Scientist: The target is holo-[acyl-carrier-protein] synthase from Planctomycetota: MATLGIGTTIVECVRIANMIDRHGEQFLLRVYTGSEIDRCVESAQASQMFASRWAAKEATLKAMNCYRQQIMWTDIEVVVDRATGPSISLYGRAQQWAEMHGIETLHVSLAACRTHATAYVVATDED

The starting antibody Fv, numbered sequentially along each chain, is: VH: DVQLQESGPSLVKPSQTLSLTCSVTGDSILLLKVSWIRKFPGNRLEYMGYVFLKEYPYYNPSLKSRISITRDTSKNQYYLDLNSVTTEDTATYYCANGGFDYWGQGTLVTVSA VL: DIVLTQSPATLSVTPGNSVSLSCRASQSVGERLHWYQQKSHESPRLLIKYADERISGIPSRFSGSGSGTDFTLSINSVETEDFGMYFCQQRYSKLPTFGGGTKLEIK

Here is the predicted structure of the unmutated complex.
Amino acid sequence: MATLGIGTTIVECVRIANMIDRHGEQFLLRVYTGSEIDRCVESAQASQMFASRWAAKEATLKAMNCYRQQIMWTDIEVVVDRATGPSISLYGRAQQWAEMHGIETLHVSLAACRTHATAYVVATDED
Amino acid sequence: DVQLQESGPSLVKPSQTLSLTCSVTGDSILLLKVSWIRKFPGNRLEYMGYVFLKEYPYYNPSLKSRISITRDTSKNQYYLDLNSVTTEDTATYYCANGGFDYWGQGTLVTVSA
Amino acid sequence: DIVLTQSPATLSVTPGNSVSLSCRASQSVGERLHWYQQKSHESPRLLIKYADERISGIPSRFSGSGSGTDFTLSINSVETEDFGMYFCQQRYSKLPTFGGGTKLEIK
């Protein structure tokens, strides 16, 4: 198993929240999947939830070295399972890029506090 | 944590508009989804609708012609307007967050002549 | 609308005994079924989300089970503070709906 890339991102929760509030529904739907939106709005800490998913999506683009490939942010989905924690699902052009470059697994870790959210993503060629 | 509190009149006459306010306090509440729920005499609960961002209201179809839910982010307040009320709208009204883990204390509204 | 039918309407129990409360949905709601407690003159309190996920701070004597159309809230060794109304709620459809409630009262 080889590490093919690593990405990390830190964001201010208030910056992400203000961006969503100012730009509204069209912006929200361009960045987040429906499932991500549903999960985030259930939380009283919705700003942290949106910010951590933002950080995860950006860290994924860094780990795959693909930000110039016109990857839609909705093609990178943060999925949280109660038993196994957060994971990244890829669709569309993001998935195609990963397949072409032998990226089999994306490992992700998320953290947030009231003011900041961070994500760390490792791309590997095996589980 | 998030705290919600309902306020408004306790008595409204038939055919008038019932107007309630949900005041919200807490950290990082800019993107809070707020729902309105009412409890009728006899313990029946009815979901009325929510607002999330100005562009994301949803209303119970049974109320759609009479209901408006809006927000003012500068005041951290969420508003319920219910038009053309009848005695059947007598209930305790609650606001809650998107996950329903935080509720206001509720306000009893009686509709009578 | 998805109809939730709770049974029994009233359940009388002696403190220390265990009980089960039923909620049946008119169609499958997967695991998107939630349980609330409401005591007199209080707001509803979320106990269990997604059929079996106990909310932080809820005593371990409360547990939930089920999927699809049949759901159960269990209370092991009922305590005096547990008496009150219990409601189920689905959030599978766009319109959330609630059951009619079960009143848990002292026998």
């Amino acid at each position: 198993m080889a590490t093919l890339g690593i990405g990390t991102t830190i964001v201010e929760c208030v910056r992400i929240a203000n961006m969503i509030d100012r730009h509204g529904e069209q912006f929200l739907l361009r960045v987040y999947t429906g499932s991500e939106i549903d999960r985030c709005v259930e939380s009283a800490q919705a700003s942290q939830m949106f910010a951590s998913r933002w950080a995860a999506k950006e860290a994924t683009l860094k780990a795959m070295n693909c930000y110039r490939q016109q990857i839609m942010w909705t093609d990178i989905e943060v999925v949280v399972d109660r038993a196994t924690g957060p994971s990244i699902s890829l669709y569309g052009r993001a998935q195609q890029w990963a397949e072409m470059h032998g990226i089999e697994t994306l490992h992700v870790s998320l953290a947030a506090c009231r003011t900041h959210a961070t994500a760390y993503v490792v791309a590997t060629d095996e589980d | 944590d998030v705290q919600l509190q309902e306020s408004g009149p306790s008595l409204v006459k038939p055919s008038q508009t019932l107007s309630l306010t949900c005041s919200v306090t807490g950290d990082s509440i800019l993107l809070l989804k707020v729902s309105w729920i009412r409890k009728f005499p006899g313990n029946r609960l009815e979901y009325m609708g929510y607002v999330f961002l100005k562009e994301y209201p949803y209303y119970n179809p049974s109320l759609k012609s009479r209901i408006s839910i809006t927000r003012d982010t500068s005041k951290n307040q969420y508003y319920l307007d219910l038009n053309s009320v009848t005695t059947e709208d007598t209930a305790t009204y609650y606001c809650a967050n998107g996950g329903f883990d935080y509720w206001g204390q509720g306000t009893l509204v009686t509709v009578s002549a | 609308d998805i109809v939730l039918t709770q049974s029994p309407a009233t359940l009388s129990v002696t403190p220390g005994n265990s009980v089960s409360l039923s909620c049946r949905a008119s169609q499958s709601v997967g695991e998107r079924l939630h349980w609330y407690q409401q005591k007199s003159h209080e707001s509803p309190r979320l106990l269990i989300k997604y059929a079996d996920e106990r909310i932080s701070g809820i005593p371990s004597r409360f547990s939930g089970s089920g999927s699809g159309t049949d759901f159960t809230l269990s209370i092991n060794s009922v305590e005096t503070e547990d008496f009150g109304m219990y409601f189920c709620q689905q959030r599978y459809s766009k319109l959330p709906t609630f059951g009619g409630g079960t009143k848990l009262e002292i026998k």

Colleague: All structures and binding outcomes here are predictions from modelled interfaces, not measurements.

Scientist: What happens with heavy Tyr56→Pro/Asp101→Thr?

Colleague: Predicted affinity decreases sharply. Heavy Tyr56, in CDR-H2, normally rests against target Glu25, while heavy Asp101 only grazes target Glu42. The mutant has no reliable pose. Proline removes the aromatic ring and constrains the backbone, but either substitution could be responsible.

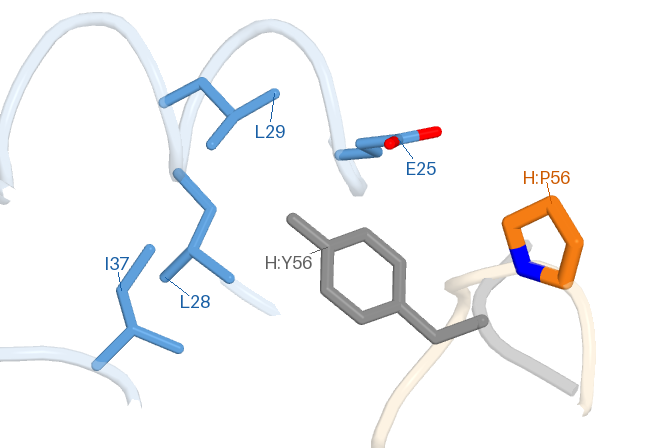
Heavy Tyr56→Pro, overlaid on the earlier pose near target Glu25 and Leu28, with old side chains gray, new ones orange and target residues blue. In every panel, a dashed line is a polar contact in that particular model; the text goes by what most predictions agree on, which may be fewer bonds.

Scientist: And heavy Leu30→Phe/Leu31→Val, in CDR-H1?

Colleague: This mutant ranks far lower. Heavy Leu30 lies against target Ala17, Asn18 and Asp21, and heavy Leu31 against target Ala17, Ile20 and Phe50. With the replacements, the antibody cannot be placed with confidence. Both remain hydrophobic, so shape may matter on this helical surface.

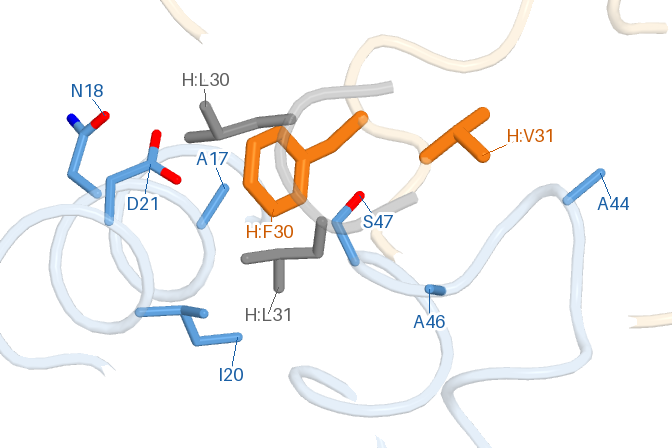
Heavy Leu30→Phe/Leu31→Val beside target Ala17, Asn18, Ile20 and Asp21.

Scientist: How does heavy Asp27→Glu/Asn97→Tyr fare?

Colleague: The modelled interaction gets much weaker. Heavy Glu27 loses the salt bridge that aspartate makes with target Arg114. Heavy Tyr97, in CDR-H3, presses against target Ala44, which asparagine only brushes. Elsewhere, heavy Val2 loses Ala44 and heavy Leu31 loses target Phe50, so the bulky ring may disturb neighboring contacts.

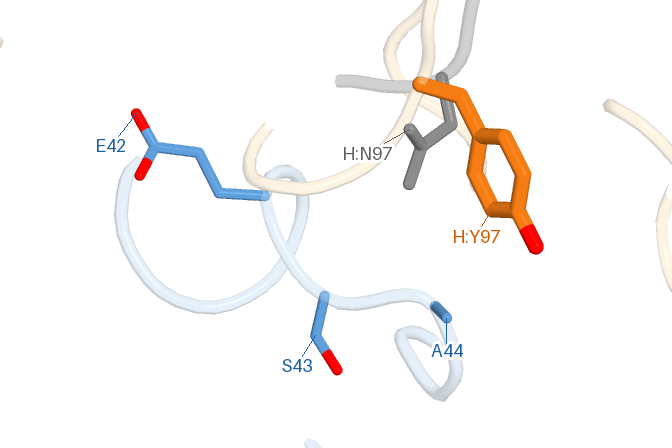
Heavy Asn97→Tyr beside target Glu42, Ser43 and Ala44.

Scientist: What about heavy Ser28→Asp/light Glu53→Asp?

Colleague: Predicted affinity increases, and this becomes the working design. Heavy Asp28 hydrogen-bonds to target Ser47, which serine hardly reaches. In CDR-L2, light Asp53 keeps glutamate's contact with target Arg82 and adds a salt bridge, perhaps because the shorter chain positions its charge better. Either or both could supply the gain.

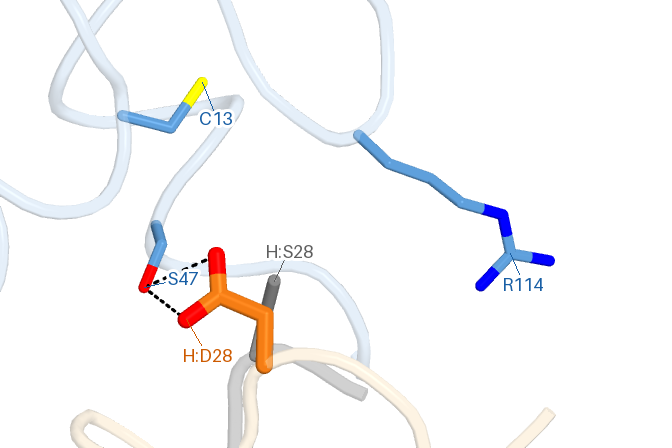
Heavy Ser28→Asp with target Cys13, Ser47 and Arg114.

Scientist: From there, what does heavy Leu30→Val/light Asp53→Glu do?

Colleague: It ranks lower than the working design. Heavy Val30 still meets target Asp21 but no longer reaches Ala17. Light Glu53 touches target Arg82 without the salt bridge, again suggesting that aspartate fits better. Heavy Asp27 also loses contact with target Arg114.

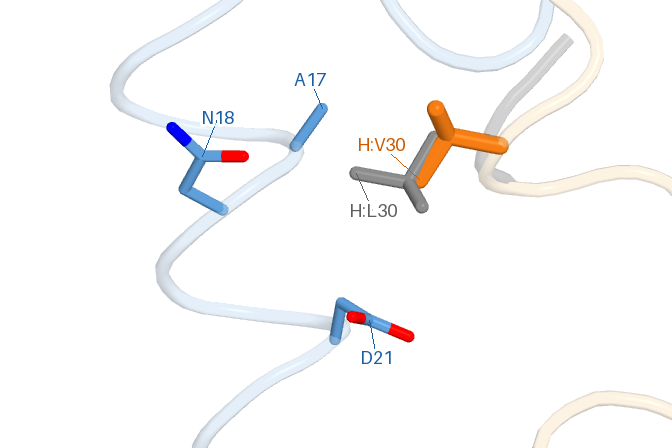
Heavy Leu30→Val beside target Ala17, Asn18 and Asp21.

Scientist: And heavy Tyr56→Arg/Gly98→Arg?

Colleague: There is a large decrease in predicted affinity. Heavy Tyr56 ordinarily contacts target Glu25, and heavy Gly98, in CDR-H3, skims target Val41 and Glu42. Arginines might seem suited to those glutamates, but no trustworthy pose emerges. Crowding at position 98 or losing the tyrosine ring could outweigh any attraction.

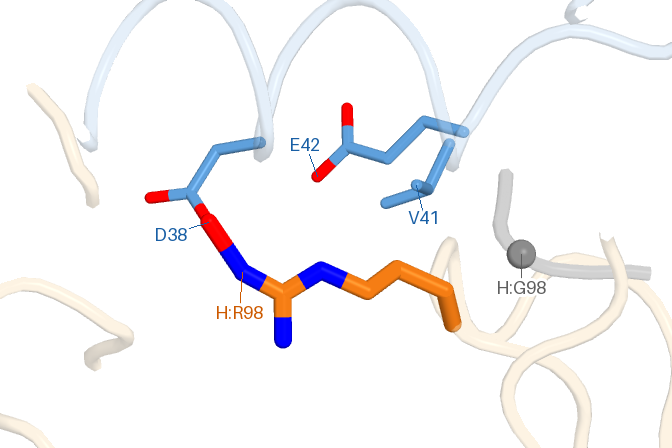
Heavy Gly98→Arg near target Asp38, Val41 and Glu42.

Scientist: What comes of heavy Asp28→Asn/light Lys94→Leu?

Colleague: Predicted affinity is about the same, so the working design stays. Heavy Asn28 hydrogen-bonds to target Ser47 through its own backbone and also bonds to the backbone of target Arg114. Light position 94, in CDR-L3, makes no lasting contact with either side chain. Hydrogen bonding at heavy 28 may therefore matter more than charge.

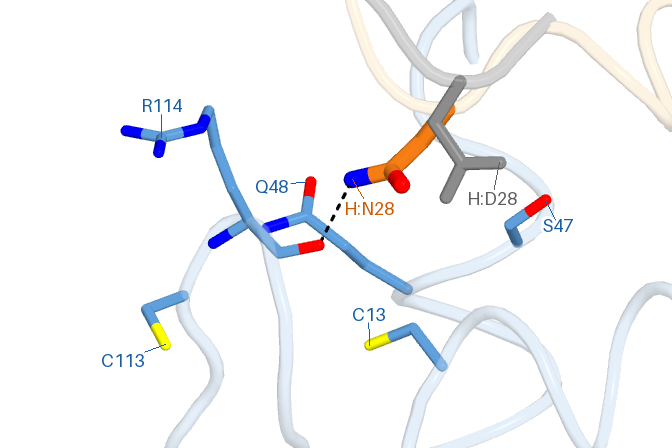
Heavy Asp28→Asn with target Ser47, Cys113 and Arg114.

Scientist: How about heavy Leu31→Asp/Lys33→Thr?

Colleague: The modelled interaction becomes far weaker. Heavy Asp31 hydrogen-bonds to target Ser47 but gives up leucine's contacts with Ala17, Ile20 and Phe50. Heavy Thr33 bonds to the backbone of target Val41, replacing lysine's packing there. The pose shifts, and heavy Asp28 loses its bond to Ser47. The new polar contacts apparently cannot make up for uncovering a hydrophobic patch.

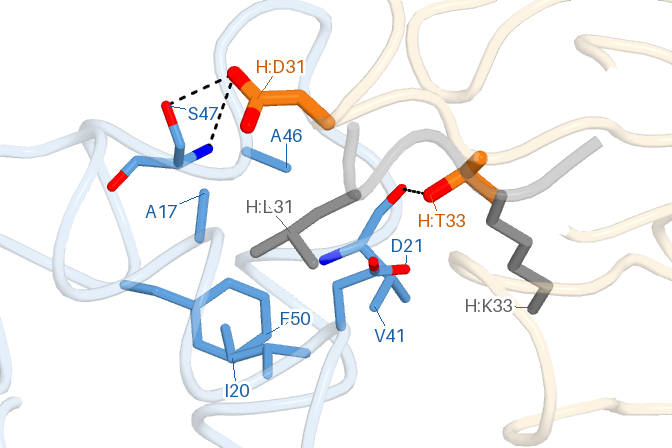
Heavy Leu31→Asp/Lys33→Thr among target Ile20, Val41, Ser47 and Phe50.

Scientist: And heavy Leu31→Phe/Gly99→Tyr?

Colleague: That ranks much lower. In the working design, heavy Leu31 fills that hydrophobic patch and heavy Gly99 makes a backbone-to-backbone hydrogen bond with target Glu42. The mutant's placement is too uncertain to assign contacts. Either aromatic ring may be too large for its site.

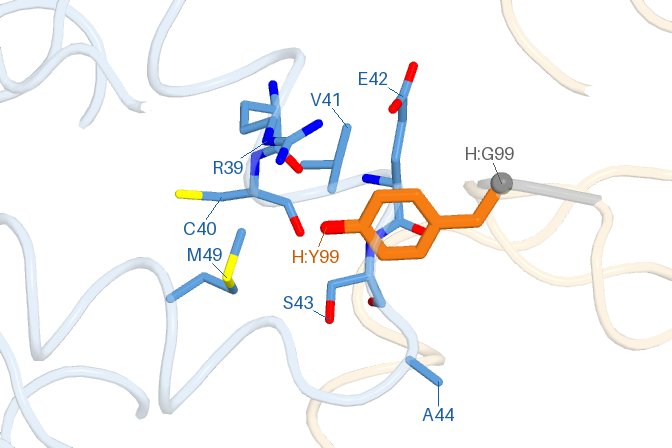
Heavy Gly99→Tyr, overlaid on the earlier pose near target Val41, Glu42 and Ser43.

Scientist: What is the effect of heavy Leu53→Met/light Asp53→Ser?

Colleague: Predicted affinity decreases steeply. Heavy Met53, in CDR-H2, keeps leucine's contacts with target Ile20 and Gly24. Light Ser53, however, loses the salt bridge and scarcely meets target Arg82. Light Glu31 pairs with that arginine instead, and heavy Asp27 loses target Arg114. Removing the light-chain charge is the likelier cause, though it is not tested alone.

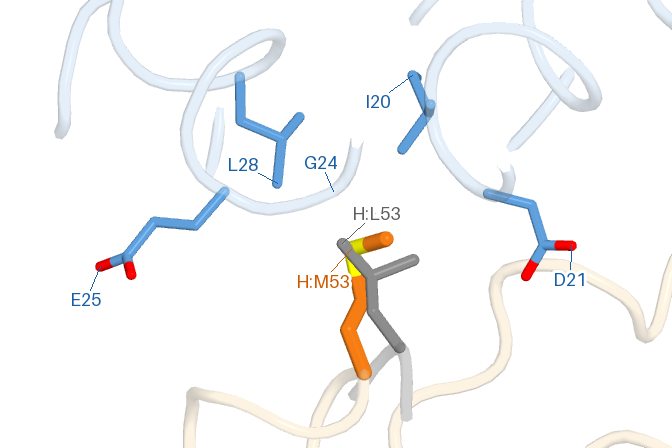
Heavy Leu53→Met beside target Ile20, Gly24 and Glu25.

Scientist: What about heavy Lys54→Pro/Glu55→Asp?

Colleague: The modelled interaction gets stronger, making this the working design. Heavy Lys54 only brushes target Asp21, and proline makes no persistent contact. Heavy Glu55 just grazes target Gly24, whereas Asp55 nestles against Gly24 and Glu25 and hydrogen-bonds to the latter's backbone. That closer fit may outweigh the neighboring negative charges, and proline may steady CDR-H2. The gain comes even though heavy Asp27 loses contact with target Arg114.

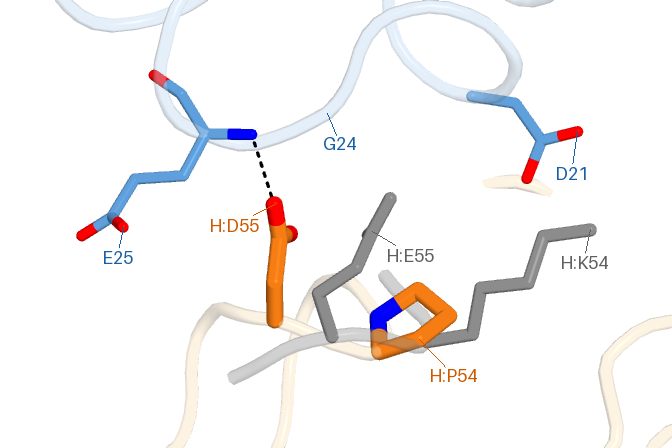
Heavy Lys54→Pro/Glu55→Asp near target Asp21, Gly24 and Glu25.

Scientist: On that background, how does heavy Asp28→Ser/Gly98→Arg do?

Colleague: It ranks far lower. The substitutions remove the aspartate that bonds to target Ser47 and add bulk beside target Val41 and Glu42, leaving no dependable pose. The starting design accommodates heavy Ser28, while both mutants with heavy Arg98 lack a clear pose, so arginine is the stronger suspect.

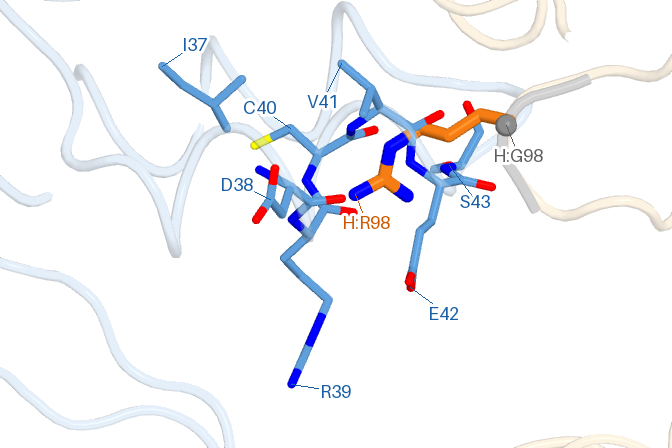
Heavy Gly98→Arg, overlaid on the earlier pose near target Asp38, Val41 and Glu42.

Scientist: And heavy Leu53→Gln/Tyr56→Asn?

Colleague: Predicted affinity decreases. Heavy Gln53 keeps target Gly24 but loses Ile20. Heavy Asn56 only skirts target Glu25, where tyrosine covers both Glu25 and Leu28. Heavy Asp55 loses its hold on Glu25 too. Despite gains elsewhere, including a salt bridge from heavy Arg71 to target Asp21, polar amides seem to suit this surface less well.

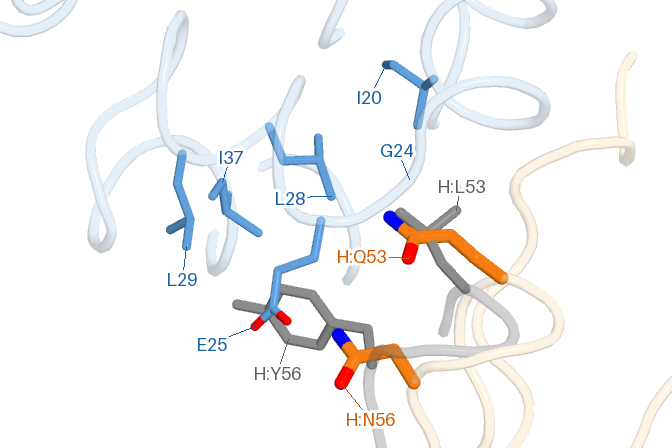
Heavy Leu53→Gln/Tyr56→Asn with target Ile20, Gly24, Glu25 and Leu28.

Scientist: What happens with heavy Leu31→Val/Gly99→Asp?

Colleague: The modelled interaction is much weaker. The pose moves, and heavy Val31 meets target Val14 and Ser47 instead of Ala17, Ile20 and Phe50. Heavy Asp99 hydrogen-bonds to target Gln45, but the backbone bond to Glu42 is gone. Heavy Phe52 also loses target Leu28 and Phe50, and heavy Asp28 loses Ser47. Valine may be too short, or aspartate may be repelled by Glu42.

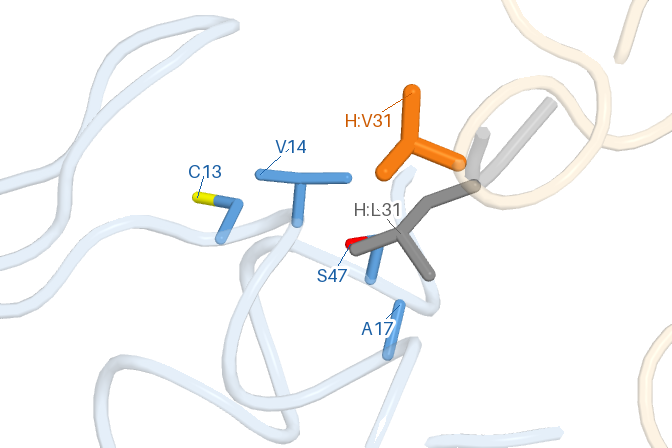
Heavy Leu31→Val near target Val14, Ala17 and Ser47, with the earlier binder overlaid on the new pose.

Scientist: Which design is best overall?

Colleague: The one carrying heavy Ser28→Asp/Lys54→Pro/Glu55→Asp and light Glu53→Asp. It ranks far higher than the start, with a confidently predicted interface.

Its sequence is: VH: DVQLQESGPSLVKPSQTLSLTCSVTGDDILLLKVSWIRKFPGNRLEYMGYVFLPDYPYYNPSLKSRISITRDTSKNQYYLDLNSVTTEDTATYYCANGGFDYWGQGTLVTVSA VL: DIVLTQSPATLSVTPGNSVSLSCRASQSVGERLHWYQQKSHESPRLLIKYADDRISGIPSRFSGSGSGTDFTLSINSVETEDFGMYFCQQRYSKLPTFGGGTKLEIK

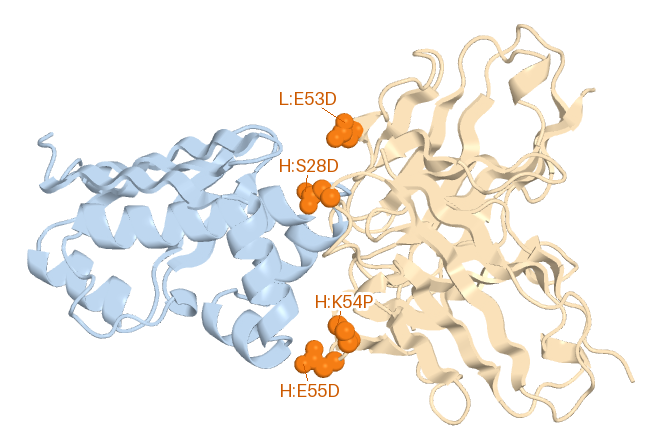
The final complex, with the target pale blue, the binder pale orange and side chains that differ from the start as orange spheres.

Scientist: So what does this target want from a binder?

Colleague: The predictions favor a hydrophobic center: heavy Leu30 and Leu31 over target Ala17, Ile20 and Phe50, heavy Leu53 against Ile20, and the rings of heavy Phe52 and Tyr56 against Leu28. Heavy Phe52 and Lys33 also cover target Val41.

Around that, they favor short polar side chains: aspartate or asparagine at heavy 28 for target Ser47, heavy Asp55 beside Pro54 for the backbone of target Glu25, and light Asp52 and Asp53 for target Arg82. Target Glu42 is held by light Tyr50, light Arg91 and the backbone of heavy Gly99.

They argue against replacing heavy Gly98 or Gly99, resizing the CDR-H1 leucines, trading hydrophobic contacts for polar ones, or removing the charge at light 53. Since every mutant pairs two substitutions, these preferences for individual positions remain inferences.